How can a small protein satisfy a site that is both greasy and polar? The target, START domain-containing protein 10, offers aliphatic and aromatic side chains interspersed with charges and backbone groups. A binder must cover the hydrophobic surface while giving buried polar atoms hydrogen-bond partners.

Target sequence: MSGRSALIPDDQAFSNFRGECTRETGWNLSYNKSGVTVWIQMLEEEKSLHKIKCRMVCKDVSADTMYDVLHDIEYRRKWDTNVIETFDIGKLTVNADLGYYSWRCPKPLKNRDVITLRSWLPMGTDSIIMNYSVKHPKYPPKKDLVRAVSLQTGYLIQRQGPSACTLIYLAQVDPKGSLPKWVVNKSSQFLAPKVSPLSFFF

Starting 72-residue minibinder: NSELAEAVKDIMKKIFNVDDDFDDDDDDDDDDEKEFVKSLKKQLSEQAGNIIGVIQFLANLLILVSSYEEEN

The predicted pose of the binder on its target:
Amino acid sequence: MSGRSALIPDDQAFSNFRGECTRETGWNLSYNKSGVTVWIQMLEEEKSLHKIKCRMVCKDVSADTMYDVLHDIEYRRKWDTNVIETFDIGKLTVNADLGYYSWRCPKPLKNRDVITLRSWLPMGTDSIIMNYSVKHPKYPPKKDLVRAVSLQTGYLIQRQGPSACTLIYLAQVDPKGSLPKWVVNKSSQFLAPKVSPLSFFF
Amino acid sequence: NSELAEAVKDIMKKIFNVDDDFDDDDDDDDDDEKEFVKSLKKQLSEQAGNIIGVIQFLANLLILVSSYEEEN
């Protein structure tokens, strides 16, 4: 058990997460087409953090189905062809647990794993699943995997009638590792603030 | 789900400056880059019949391009 059990998200944390998912001010639009919208937020210079937010309109998946699938860590083996391992480490509270997930990354990058503290809020019109990376003494970094670190990751699942939902994925990633320079160079253009040429004339 | 998969392909194109009809018989000074893009396309094609899988592929892609390794 890590010393982070005192950091299990409370009601304010869920409210803040919901606010961050729905807020557009302070976010830079990077992509918006075909029901998929991606925003990027460059954080304070001293932290050197990036937040990424992606909204996806899911016309053929109900909110309840989306929640059940994303919440069920064992069922992930059935739909995620890139997963290597996924399992529950243990419960912390009625609505929080510790989990492990490893996945295949595109060659030639090393595969990654993560240990997460998860917490969830299944509520009426929307549902939330949040997590962040923690250390766990029984699961030290593996030699052949890169231990990923996320400061905050989560899903807001918004009901859109009985058979559809809108999914908002939010991730705050600490830029402390290294990647091949060509990956950084290519992705930096996508991550950079953008001004639409058309919006300039309106 | 096919609209979502097409949007994810479009996002990959915008990040890596490649077309769907990319001819990979070009000058290839960046073999690792071409291997990476081919690997991404293969992973997406394996997930394309499953909307949740496409969603997770996109999430992993966005994490990867914005994340850093603890070790080299």
């Amino acid at each position: 058990m890590s010393g982070r059990s005192a950091l299990i998200p409370d009601d304010q944390a869920f409210s803040n997460f919901r606010g961050e998912c729905t807020r557009e001010t302070g976010w830079n639009l990077s992509y918006n087409k075909s029901g998929v919208t991606v925003w990027i937020q460059m954080l304070e210079e001293e932290k050197s953090l990036h937040k990424i937010k992606c909204r996806m309109v899911c016309k053929d998946v109900s909110a309840d189905t989306m929640y059940d699938v994303l919440h069920d860590i064992e069922y992930r083996r059935k739909w995620d062809t890139n997963v290597i391992e996924t399992f529950d480490i243990g419960k912390l509270t009625v609505n929080a647990d510790l989990g492990y997930y490893s996945w295949r990354c595109p060659k030639p990058l090393k595969n990654r794993d993560v240990i997460t503290l998860r917490s969830w809020l299944p509520m009426g019109t929307d549902s939330i699943i949040m997590n962040y990376s923690v250390k766990h003494p029984k699961y030290p970094p593996k030699k052949d995997l890169v231990r990923a670190v996320s400061l905050q990751t989560g899903y807001l699942i918004q009901r859109q009638g009985p058979s559809a939902c809108t999914l908002i994925y939010l991730a705050q990633v600490d830029p402390k590792g290294s990647l091949p320079k060509w990956v950084v160079n290519k992705s930096s253009q996508f991550l950079a603030p953008k001004v639409s040429p058309l919006s300039f004339f309106f | 789900n096919s609209e979502l998969a097409e949007a994810v392909k479009d996002i990959m194109k915008k990040i890596f400056n490649v077309d769907d009809d990319f001819d990979d018989d070009d000058d290839d000074d960046d073999d690792d880059e071409k291997e990476f893009v081919k690997s991404l396309k293969k992973q997406l094609s394996e997930q394309a019949g499953n909307i949740i899988g496409v969603i997770q592929f996109l999430a992993n892609l966005l994490i990867l391009v914005s994340s850093y390794e603890e070790e080299n």

All structures and outcomes here are computed predictions, untested by experiment. Each design mutates the best binder so far, the incumbent. Mutated residues belong to the binder, and their contact partners to the target.

## Design 1

Problem: Are D29E and Q56H together an upgrade or a downgrade for binding? D29, in helix 2, has no steady contact. Q56, in helix 3, hydrogen-bonds to target R76 and Y155 and touches W79.

Solution: A predicted downgrade. The pose shifts, and E29 forms a salt bridge with K186, but H56 keeps only W79. The lost hydrogen bonds may outweigh the new charge pair.

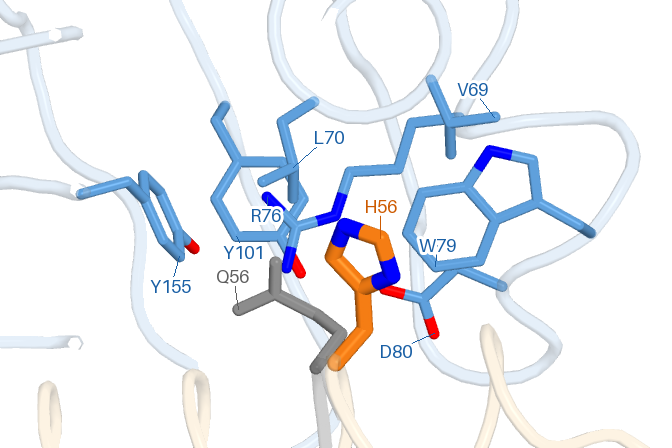
Q56H, with the old side chain gray, the new one orange, and target residues including R76, W79 and Y155 blue. Throughout, dashed lines are the polar contacts of just the one model drawn; some don't hold up in repeat predictions, and the text doesn't count them.

## Design 2

Problem: Is Q56H with L64F and S66L an upgrade over the incumbent? Q56 bonds to target R76 and Y155. Further along helix 3, L64 touches P106 and L109, and S66 touches target I52.

Solution: Yes, a predicted upgrade, and the new incumbent. F64 nestles among C105, L109, R112, P175 and L179, while L66 meets I40 and S187. H56 now lies against W79, Y155 and Y169, hydrogen-bonding to Y155. Fuller hydrophobic packing probably helps, though no mutation is isolated.

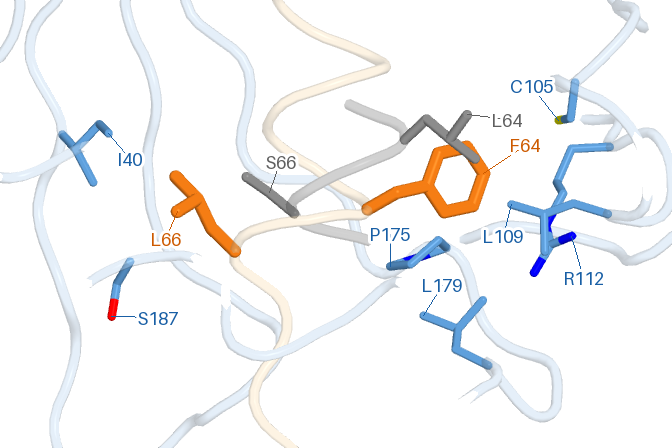
L64F and S66L with target I40, C105, L109, R112, P175, L179 and S187.

## Design 3

Problem: Do F36E, Q43N and I63Y leave binding better or worse? In helix 2, F36 touches target P106, L109 and W182, and Q43 bonds to the R104 backbone. I63 touches V173 and P175.

Solution: Far worse, by prediction, with no reliable pose. Placing a carboxylate in the hydrophobic surroundings of F36 is one plausible cause.

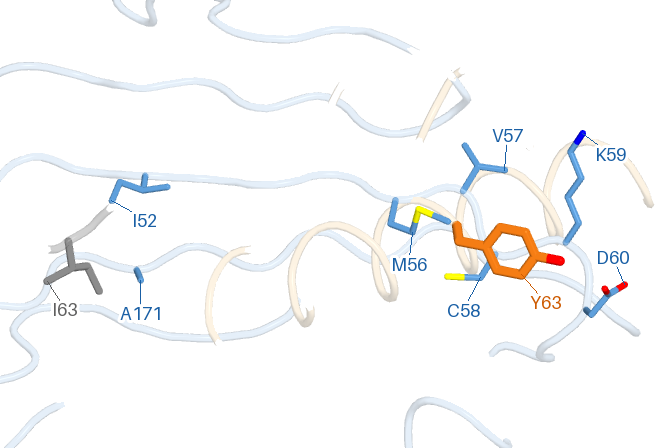
I63Y overlaid on the earlier pose, with target I52, M56, C58 and A171.

## Design 4

Problem: True or false: A7V, K14L and V65E weaken binding. In helix 1, A7 touches target Y31 and V36, and K14 grazes Y31. The V65 backbone bonds to N185 and K186.

Solution: True; predicted binding is far weaker. The binder shifts, V7 loses Y31 as L14 gains it, and E65 trades its backbone bonds for contact with L179. A charge may sit poorly against this target loop.

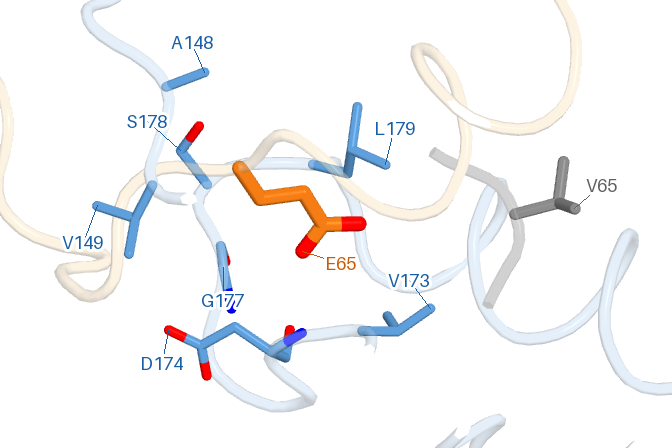
V65E, with the old binder overlaid on the variant's pose, near target V173, S178 and L179.

## Design 5

Problem: Predict the consequence of Q43M and E69S for target engagement. Q43 touches target N82 and P106 and bonds to R104. E69, in the binder's tail, touches V184 and makes a backbone hydrogen bond with N185.

Solution: Weaker engagement is predicted. M43 rests on C105 and P106, while S69 only brushes G177, S178 and L179. Each position gives up a hydrogen bond, and either loss could matter.

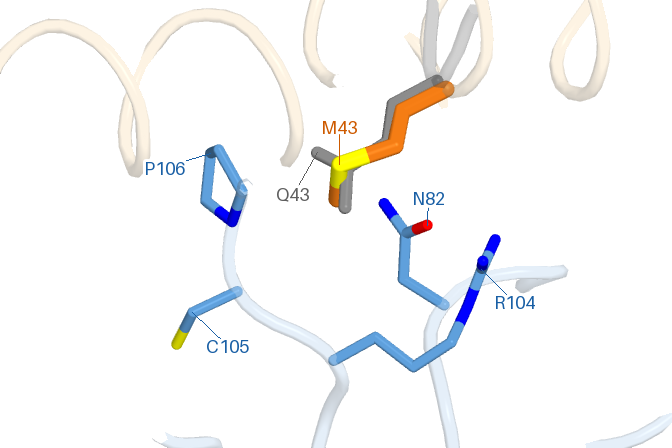
Q43M with target N82, R104, C105 and P106.

## Design 6

Problem: Would Q43M, N50S and V65L hurt how this binder sticks? Q43 bonds to the target backbone at R104, loop residue N50 at W79, and V65 at N185 and K186.

Solution: No, no real effect is predicted, so the incumbent stays. M43 again meets C105 and P106, S50 touches W79 without the bond, and L65 makes its backbone bond to S187. Methionine at 43 is thus tolerable in this company, perhaps through compensation.

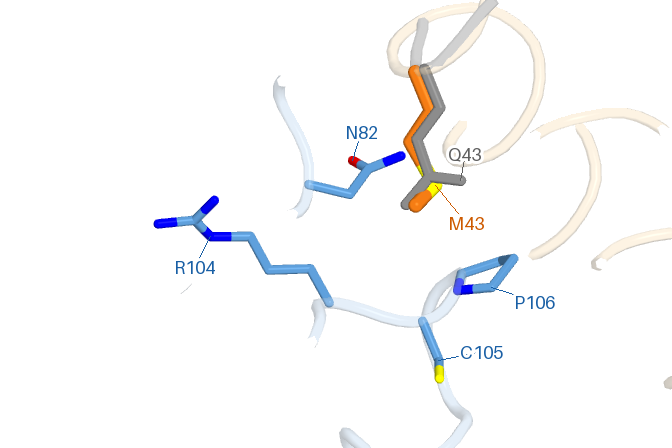
Q43M beside target N82 and R104 to P106.

## Design 7

Problem: Is the L4R, I55T, H56A variant an upgrade or a downgrade? L4 touches target V36 and M56, I55 touches C54 and Y169, and H56 sits among W79, Y155 and Y169.

Solution: A large predicted downgrade, with no convincing placement. All three mutations shrink a packing side chain or make it more polar, which probably undermines the hydrophobic interface.

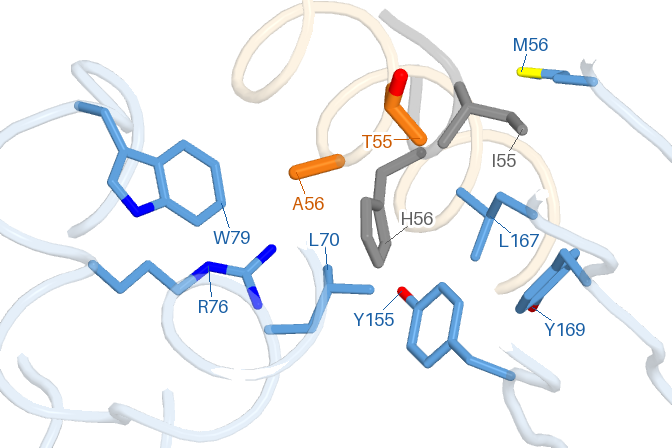
H56A and I55T with target M56, W79, Y155 and Y169.

## Design 8

Problem: Is E33D with S39R an upgrade over the incumbent? In helix 2, E33 touches target W182 and pairs with K186. S39 lies against P106 and bonds to the K107 backbone.

Solution: No, it is a large predicted downgrade, and the pose is uncertain. Aspartate may fall short of K186, while arginine may crowd the target loop and repel K107.

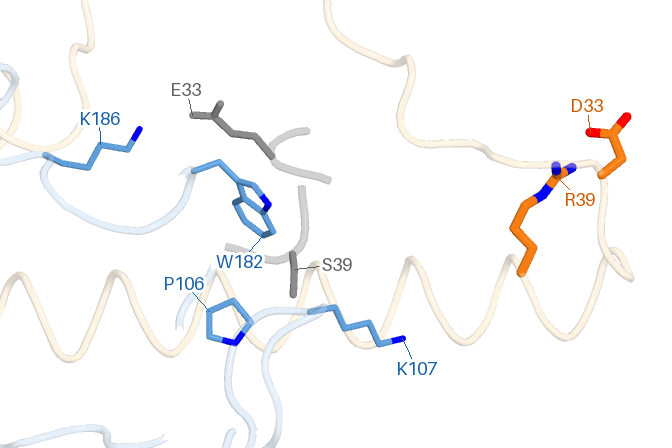
S39R and E33D overlaid on the earlier pose, with target P106, K107, W182 and K186.

## Design 9

Problem: Say whether Q43F, N50S and L62I leave binding better or worse. Q43 and N50 bond to the target backbone, and L62 touches target I52 and F190.

Solution: Far worse, as modelled, and no dependable pose emerges. Since design 6 tolerates N50S, suspicion falls on the bulky ring at 43 or the altered branching at 62.

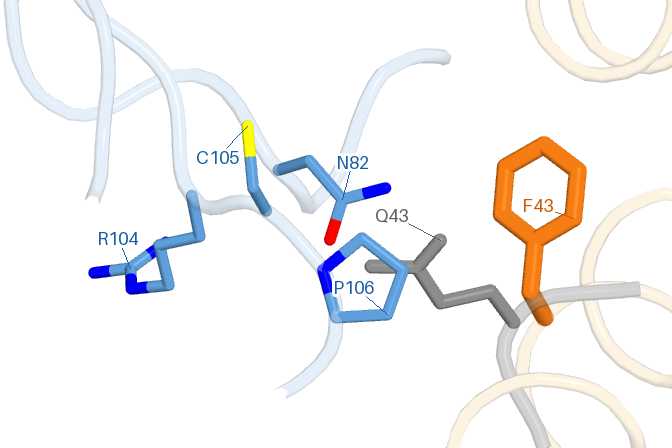
Q43F with target N82, R104, C105 and P106.

## Design 10

Problem: True or false: with D10Q, N60R and F64L, the binder holds less well. D10 hydrogen-bonds to target Y31, N60 grazes W103, and F64 spans the patch around L109 and P175.

Solution: True; it is predicted to hold far less well. In a shifted pose, Q10 loses Y31 and L64 keeps only P175 and L179. R60 pairs with D80 but approaches the positive R76. Repulsion and thinner packing may both contribute.

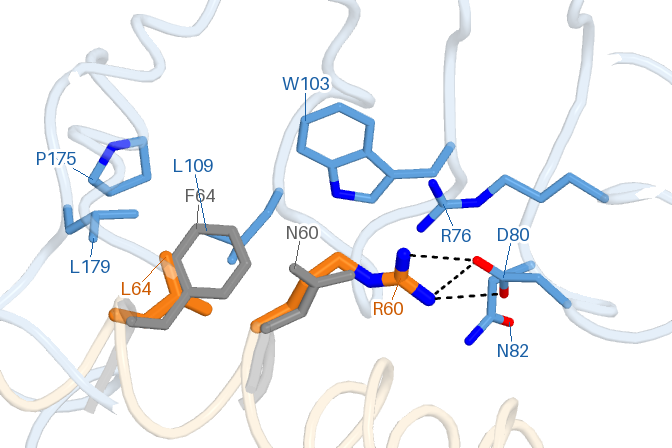
F64L and N60R with target R76, D80, W103, P175 and L179.

## Design 11

Problem: What do D10P and E69M do to engagement? D10 bonds to target Y31, and E69 contacts V184 and N185.

Solution: Much weaker engagement is expected. The binder moves, P10 has no steady partner, and M69 merely skims V184. Proline lacks a backbone amide hydrogen and may disrupt helix 1, where A7 and I11 also lose target Y31.

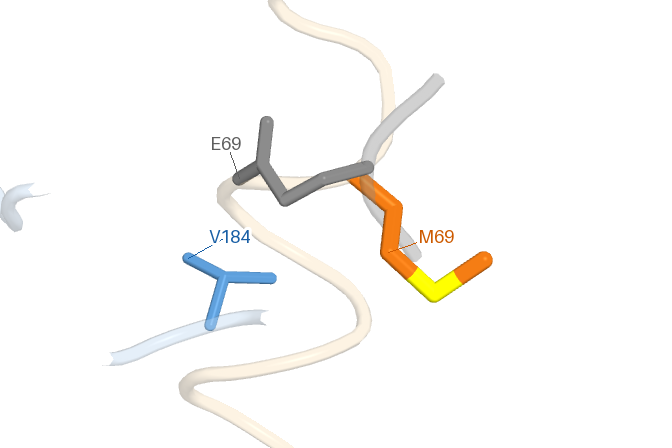
E69M and target V184, with the old binder overlaid on the variant's pose.

## Design 12

Problem: Would D29I, F64K and V65I hurt binding? D29 has no steady partner, F64 contacts target L109, R112 and their neighbors, and V65 bonds to N185 and K186.

Solution: Yes, they are predicted to hurt badly, leaving no trustworthy pose. Lysine at 64 is a likely culprit, bringing positive charge into a greasy patch beside R112.

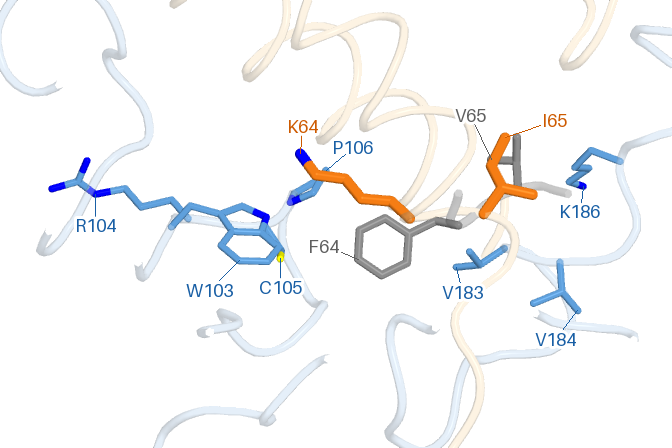
F64K and V65I overlaid on the earlier pose, with target W103, C105, V184 and K186.

## Design 13

Problem: Are E33T, Q43M and V65S an upgrade or a downgrade? E33 pairs with target K186, Q43 bonds to R104, and V65 lies along N185 and K186.

Solution: A large predicted downgrade, with a shifted pose. T33 keeps W182 but loses the salt bridge, M43 touches R104 to P106, and S65 makes only glancing contacts. Losing several polar anchors together may be the cause.

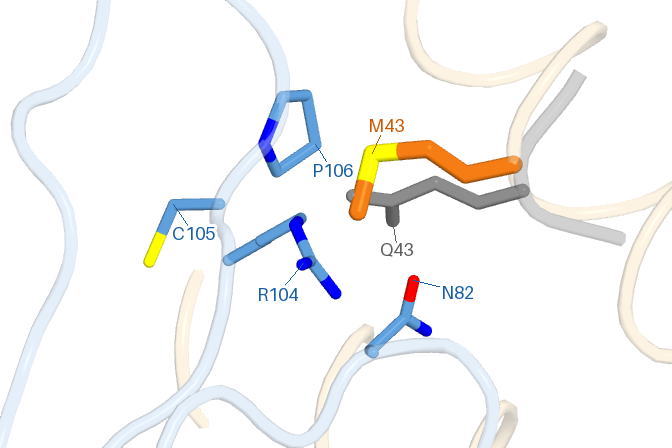
Q43M alongside target N82, R104, C105 and P106.

## Design 14

Problem: Do E46S, I52L and L58Q upgrade the incumbent? E46 touches target T81. In helix 3, binder I52 touches M66, V69, L70 and W79, and L58 touches C54.

Solution: No, the prediction is a large downgrade. The pose changes: S46 bonds to T81, L52 keeps L70 and W79, and Q58 leaves C54. A polar amide may suit that hydrophobic strand surface poorly.

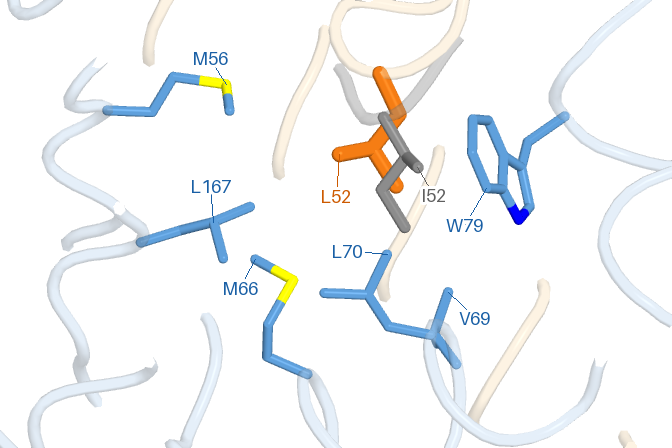
I52L with target M66, V69, L70 and W79.

## Design 15

Problem: Do N50S and I52L leave binding better or worse? N50 bonds to the backbone of target W79, and binder I52 sits among M66, V69, L70 and W79.

Solution: Better, by prediction, and this becomes the incumbent. S50 preserves the bond, L52 touches M66, L70 and W79, and binder Q47 gains a bond to the T81 backbone. These conservative changes may seat the junction of helices 2 and 3 more comfortably. Both also appear in much poorer designs, so a combination's result need not condemn each member.

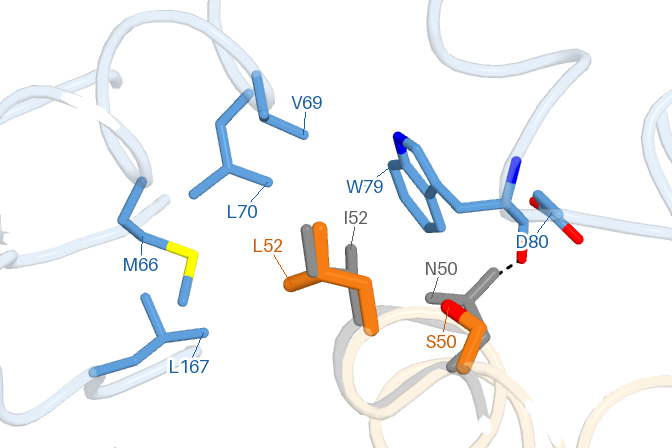
I52L and N50S with target M66, L70, W79 and D80.

## What the target wants

The best design is design 15, predicted to be far better than the start. It carries N50S, I52L, Q56H, L64F and S66L.

Final sequence: NSELAEAVKDIMKKIFNVDDDFDDDDDDDDDDEKEFVKSLKKQLSEQAGSILGVIHFLANLLIFVLSYEEEN

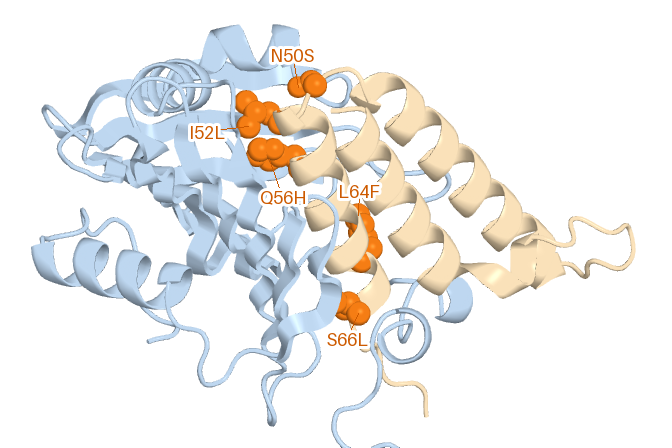
The final complex, with the target pale blue, the binder pale orange, and side chains that differ from the start as orange spheres.

The predictions favor a largely hydrophobic helix 3: aliphatic side chains at 52, 55, 58, 62, 63, 65 and 66, phenylalanine at 64 between target loops, and a hydrogen-bonding histidine at 56 among target aromatics. Binder L4, A7, I11 and F36 extend this nonpolar surface.

They also favor keeping polar side chains that reach the target backbone, namely serine at 39 and 50 and glutamine at 43 and 47, along with the backbone bonds at 65.

They disfavor charges at packing positions 4, 36, 64 and 65, polar replacements at 55 and 58, arginine near the target's positive residues, and proline in helix 1. Because every mutation comes with others, each preference remains an inference.